# Side-chain swaps in a minibinder designed against CheW

The target was the purine-binding chemotaxis protein CheW from Halanaerobium.

Target sequence: MSKDNNDLSRKQYITFSLGQERYGIELNEGKEILLPPEITRVPNTPDYVKGVINLRGGVITILDFKDILGIEKNKNDGYKKEENRIIITTIGNITSGFMVDQMQGILTLAGEDIEKENKNEMKSEFIKGIYTEANNVIPIIDLKRLISSRKEAI

Starting binder sequence: NEEEDEEFYELVSQNLLKIHVEAVAPGSLSEKEVRKRVKKIRKVVERYLEEHGSEIAKIIIQKLDKILEIVKAKGGSLNENDIYNIYQYFNQ

Predicted starting complex, target first:
Amino acid sequence: MSKDNNDLSRKQYITFSLGQERYGIELNEGKEILLPPEITRVPNTPDYVKGVINLRGGVITILDFKDILGIEKNKNDGYKKEENRIIITTIGNITSGFMVDQMQGILTLAGEDIEKENKNEMKSEFIKGIYTEANNVIPIIDLKRLISSRKEAI
Amino acid sequence: NEEEDEEFYELVSQNLLKIHVEAVAPGSLSEKEVRKRVKKIRKVVERYLEEHGSEIAKIIIQKLDKILEIVKAKGGSLNENDIYNIYQYFNQ
């Protein structure tokens, strides 16, 4: 009998920085990484909507994780602009882009490595779990919940 | 069948995305490591082609060979922009 189950027992996560902290999303939620093109602003949208881009003929809404997660924005305190990336994601049939400060690599984690989000300690309703490595806390974003709550803006 | 081919294409795409993420993160992958991982993916696609005779697998092999050509031409000077252009090429 195999020691490990299939992909359900271990998952891979794309990690990145938002301000001074590292976050993750599931690898299978990501589609590609872009150098940020010019983003076209859309009037009368919520603050978390950065605008739209054209990617190979498709119009994709670009969202700001920091605004959605309530992370303090400090343009002069973070990473250089040339380190910014857009992660293109697909949840169901909805494709969105998310601006991140710096890509931080891949983590491979088993379910038991991730603590379930405790509402007493959570910073956002869009965090579904936390991985702790030494003294570094890495929240895992619940993209399904995030996209569901933001459908009207997308 | 087409559904299996689409699932296989997505699997390849996901593995290339993983390489892209790791190549642009701090402590980035060397050109040699990128080449090694792309060759490993190519072997998996060759096996799929042998089992299914898939036209999609033939297309993927052509794209991977072009990626390997680009990586080899850069030698030890592969920078982040080169890696980005490689994975943009695969996604077009």

All structures and outcomes reported here were computed rather than measured, and remain unverified predictions.

## 1. H20F

H20F ranked worse than the starting design, which remained the working design. His20, on binder helix 1, had rested against target Ile33, whereas phenylalanine found no lasting partner. On helix 4, binder Tyr84 also lost target Leu34 and Leu35, and binder Glu80 lost its salt bridge to target Arg85. Greater hydrophobicity alone apparently did not suit this position.

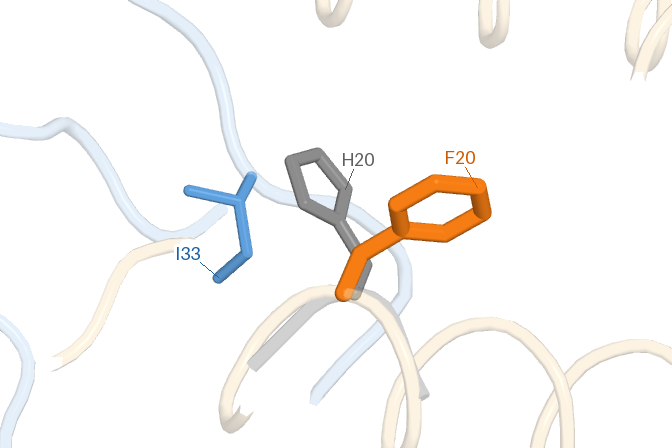
H20F beside target Ile33, with the old side chain in gray, the new one in orange and target residues in blue. The close-ups each come from a single predicted structure, whose polar contacts are dashed; the discussion ignores those that don't recur across predictions.

## 2. E10D/Q88F

E10D/Q88F was predicted to be neutral and was not kept. Shortening binder Glu10 on helix 1 removed its salt bridge to target Lys31. On helix 4, Phe88 only grazed target Arg56, much as glutamine had. Unless the swaps offset each other, the salt bridge probably contributed little.

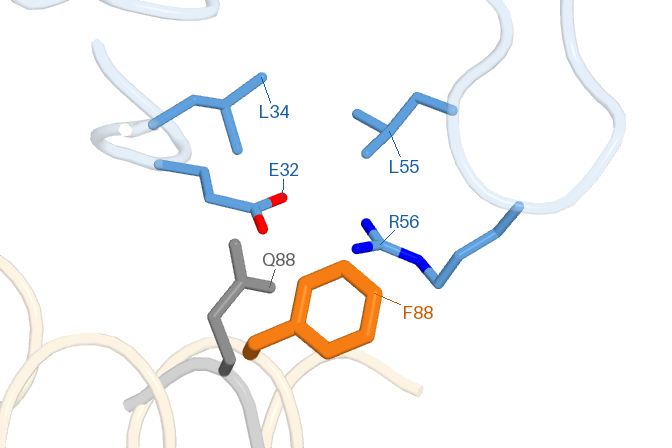
Q88F with target Glu32, Leu34, Leu55 and Arg56.

## 3. Q88N

Q88N left predicted binding essentially unchanged. The shorter amide replaced glancing contacts with target Glu32, Leu34 and Arg56 by a hydrogen bond to that arginine. The bond brought no evident advantage, and the working design retained Gln88.

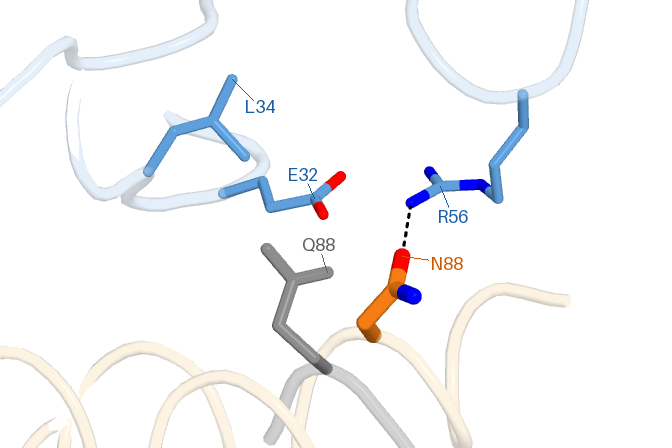
Q88N with target Glu32, Leu34 and Arg56.

## 4. L17S/K18E

Predicted binding was far weaker with L17S/K18E. On helix 1, binder Leu17 had lain against target Leu27 and the stretch from Gly30 to Ile33, while binder Lys18 met target Gln12 and Ile106. The candidate could not be placed reliably on CheW, so its contacts were unknown. Lost nonpolar bulk, charge reversal or both may have been responsible.

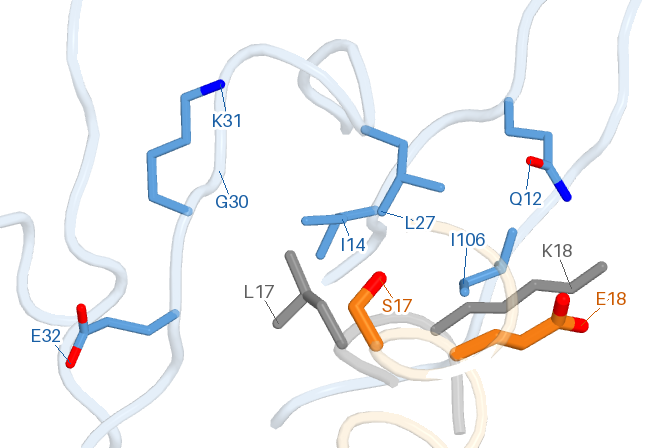
L17S/K18E with target residues including Gln12, Leu27, Lys31 and Ile106.

## 5. H20W

H20W was predicted to be strongly deleterious. Like phenylalanine, tryptophan failed to maintain the contact between binder His20 and target Ile33. The larger ring fared worse, suggesting that this site accommodated bulky aromatics poorly.

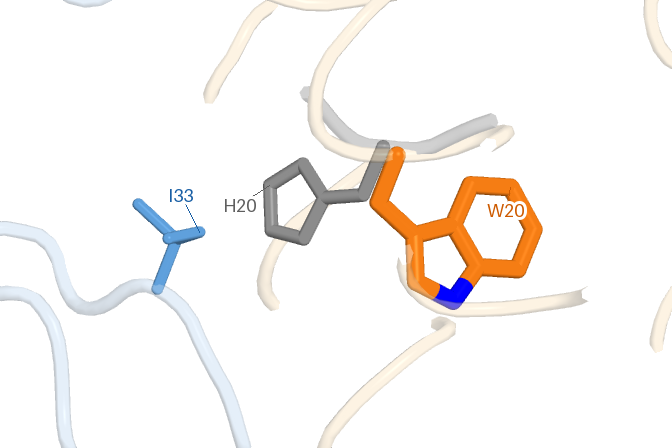
H20W beside target Ile33.

## 6. V21L/Q88K

The V21L/Q88K candidate ranked far worse. Binder Val21, on helix 1, had nestled among target strand residues Ile14, Ile33, Met103, Gly105 and Ile106, of which leucine reached only Ile14 and Ile106. Binder Lys88 merely brushed target Leu35, and binder Leu17 lost target Leu27, Gly30 and Lys31. Leucine's shape may have displaced the helix, although neither swap was tested alone.

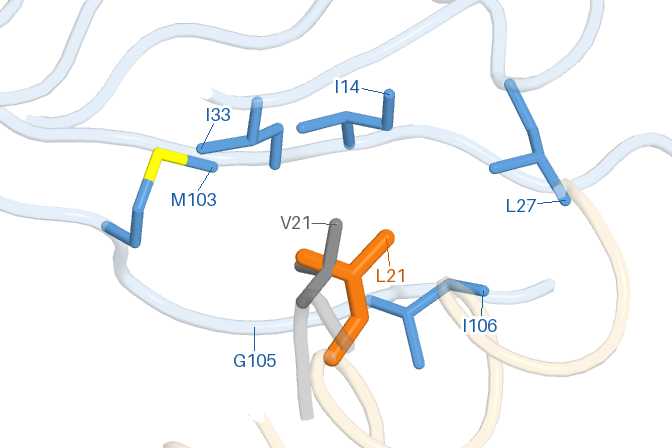
V21L among target Ile14, Leu27, Ile33, Met103, Gly105 and Ile106.

## 7. S13R/Q92M

S13R/Q92M was expected to enhance affinity, and both swaps entered the working design. Binder Ser13, on helix 1, had lacked a stable partner. Arginine hydrogen-bonded to the backbone of target Gly30 and Lys31 and lay along that lysine despite their like charges. At the binder's C-terminus, Met92 gave up glutamine's marginal contact with target Arg56. Binder Lys18 also gained a hydrogen bond to target Gln12. Arginine's reach offered a plausible explanation, but the gain could be assigned only to the pair.

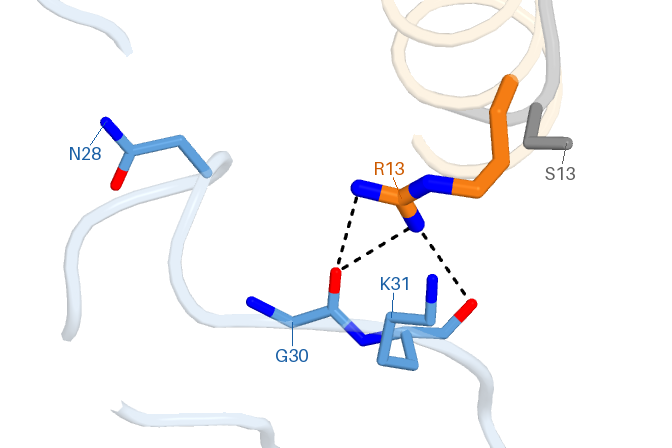
S13R with target Asn28, Gly30 and Lys31.

## 8. L17K

L17K ranked far worse than the new working design. Lysine hydrogen-bonded to the backbone of target Leu27 and Gly30 but lost leucine's packing against target Gly30, Glu32 and Ile33. Binder Arg13, a helical turn away, lost its bonds to the target backbone. The added charge probably suited this partly nonpolar site poorly and may have competed with the arginine.

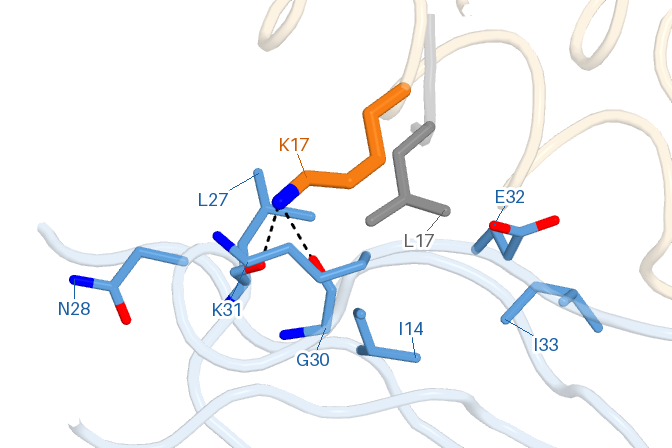
L17K with target residues including Leu27, Gly30, Lys31 and Ile33.

## 9. L17E/K18L

L17E/K18L was expected to reduce affinity sharply, and no dependable bound arrangement emerged. The swaps put a charge where binder Leu17 had met target Leu27 and Ile33, and removed the amine through which binder Lys18 bonded to target Gln12. The outcome fitted a need for nonpolar character at position 17 without isolating it.

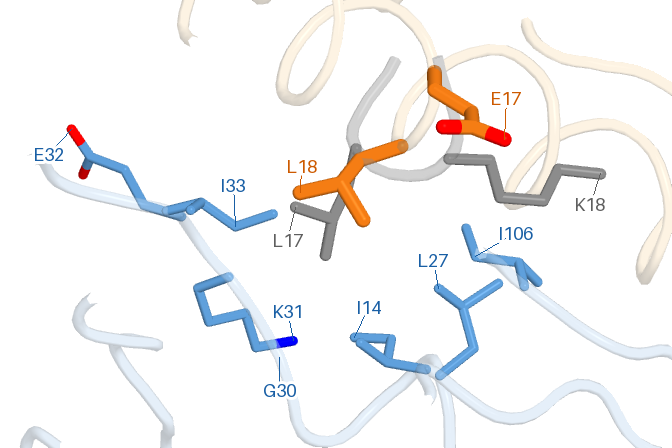
L17E/K18L with target residues including Ile14, Leu27, Ile33 and Ile106.

## 10. V21I/K40R

V21I/K40R ranked about level with the working design and was set aside. Binder Ile21 preserved valine's contacts with target Ile14, Ile33, Met103, Gly105 and Ile106. Position 40, on binder helix 2, had no persistent target contact as either lysine or arginine.

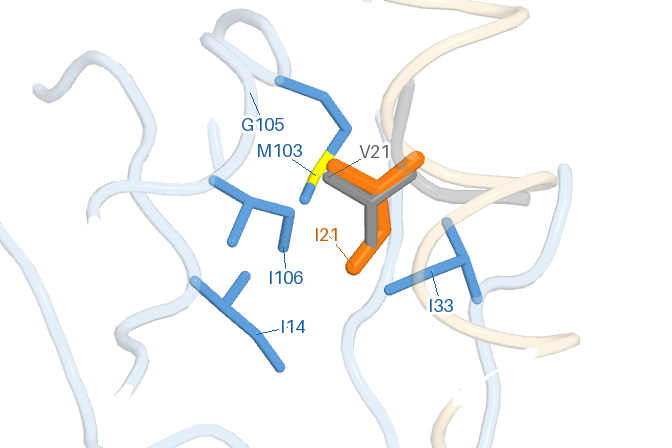
V21I among target Ile14, Ile33, Met103, Gly105 and Ile106.

## 11. V21I

V21I alone was also predicted to be neutral, so valine stayed. Isoleucine again covered the same target patch, with no benefit from its extra carbon. Both residues branch at the beta carbon, which may explain why they held contacts that the leucine candidate had lost.

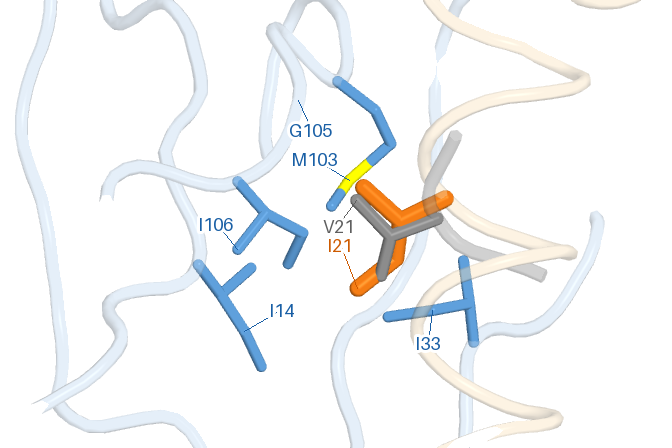
The single V21I swap with target Ile14, Ile33, Met103, Gly105 and Ile106.

## 12. N15D/K40R

N15D/K40R made no appreciable difference to predicted binding and was not carried forward. Neither binder position, on helices 1 and 2 respectively, engaged the target consistently before or after, which probably explained the tolerance.

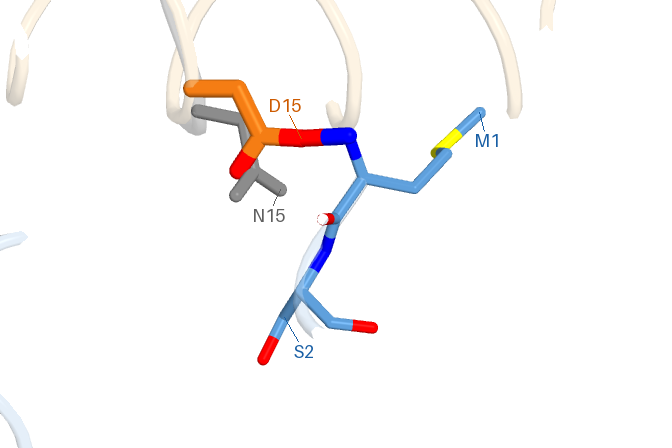
N15D with target Met1 and Ser2.

## 13. R13D/E80F

With R13D/E80F, predicted binding was much weaker. Binder Asp13 lost arginine's hydrogen bonds to target Gly30 and Lys31, as expected of a short carboxylate that cannot donate them. Binder Phe80 lost glutamate's contact with target Leu35. Either loss could have mattered, and no salt bridge formed between the aspartate and target Lys31 to compensate.

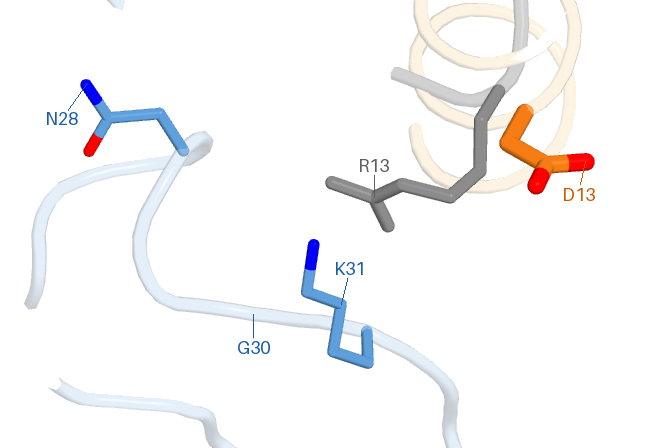
R13D with target Asn28, Gly30 and Lys31.

## 14. L17F/H20Q

L17F/H20Q was predicted to be deleterious. Binder Phe17 kept leucine's partners and added target Ile14, while binder Gln20 stayed against target Ile33 and bonded to its backbone. However, binder Arg13, Gln14 and Val21 lost contacts with target Gly30, Asn28 and Met103, respectively. The local gains may have come at the expense of the fit along helix 1.

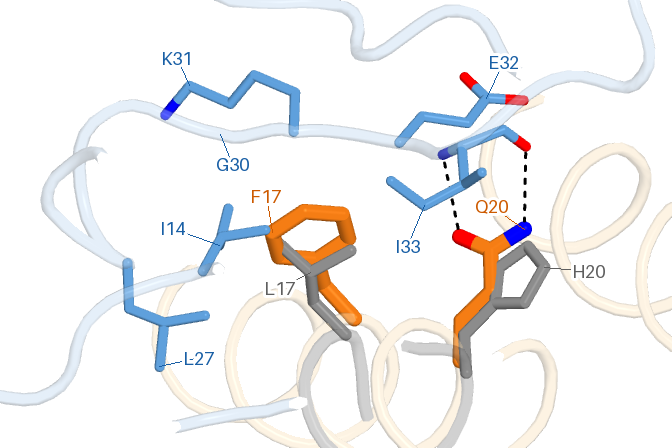
L17F/H20Q with target residues including Ile14, Leu27, Gly30 and Ile33.

## 15. P26Q

P26Q was predicted to be strongly beneficial and joined the working design. Binder Pro26, late in helix 1, had touched target Gln102, whereas glutamine had no regular partner, so local contacts did not explain the gain. Elsewhere, binder Tyr84 gained a hydrogen bond to target Glu32 and contact with target Leu34, and binder Tyr87 met target Lys31. Binder Leu17 lost target Glu32 and Ile33, and binder Glu80 lost target Leu35. Removing proline's backbone constraint may have let the helices settle differently.

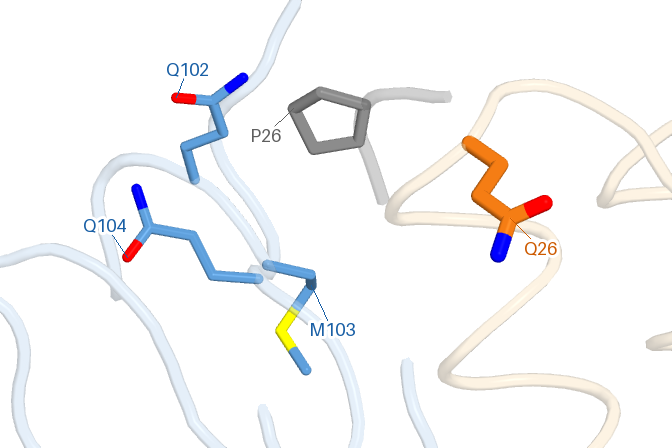
P26Q with target Gln102, Met103 and Gln104.

## 16. I41R/E80R

I41R/E80R ranked far worse and was discarded. In the working design, binder Glu80 formed a salt bridge with target Arg85. Binder Arg80 paired instead with target Glu82 but sat near the positive charge of target Arg85, and binder Tyr84 lost its bond to target Glu32. Position 41, on binder helix 2, made no sustained target contact in either form. Charge repulsion, disturbance of the binder's fold by Arg41, or both could have caused the decline.

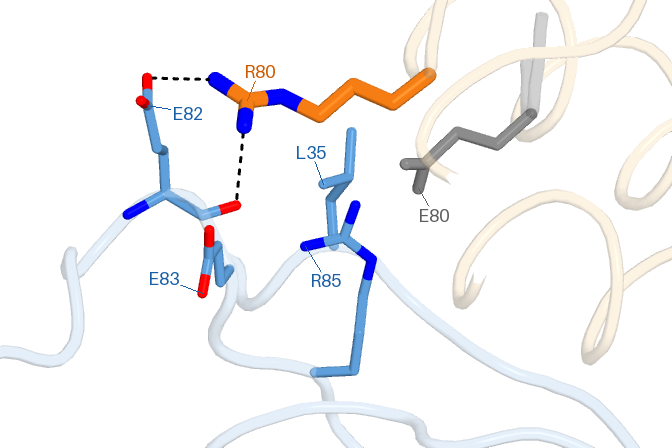
E80R with target Leu35, Glu82, Glu83 and Arg85.

## Final design and target preferences

The best design carried S13R/P26Q/Q92M and ranked far better than the start, with a confidently predicted interface.

Final sequence: NEEEDEEFYELVRQNLLKIHVEAVAQGSLSEKEVRKRVKKIRKVVERYLEEHGSEIAKIIIQKLDKILEIVKAKGGSLNENDIYNIYQYFNM

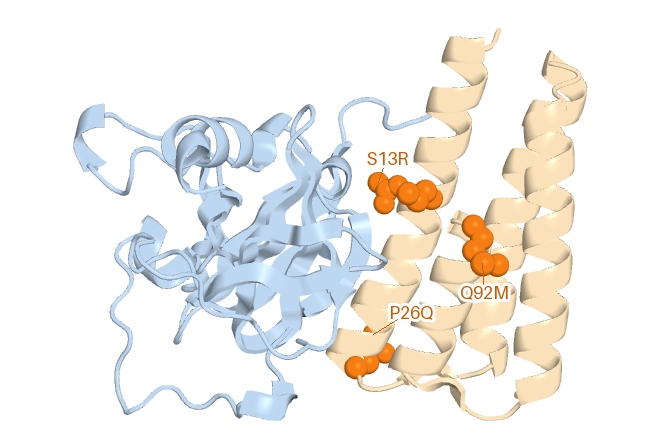
The final complex, with the target in pale blue, the binder in pale orange and side chains changed from the start as orange spheres.

The predictions favored an interface centered on binder helix 1. Leucine at position 17 suited the surface around target Leu27, and valine or isoleucine at 21 fitted the hydrophobic patch around target Ile14, Ile33 and Ile106. Around this core, the best design had binder Arg13 reaching the backbone of target Gly30, binder Lys18 bonding to target Gln12 and binder His20 against target Ile33. Glutamine in place of proline at 26 was the only gain traced to a single swap. Helix 4 added binder Tyr84 and Tyr87 along target Lys31, Glu32 and Leu34, and an acidic residue at 80 opposite target Arg85.

The predictions disfavored bulky aromatics at binder position 20 and lysine at 17. Paired swaps also cautioned, less conclusively, against serine, glutamate or phenylalanine at 17, leucine at 21, aspartate at 13, arginine at 41, and replacing binder Lys18 or Glu80. An added hydrogen bond alone did not ensure stronger predicted binding, particularly when neighboring contacts were lost.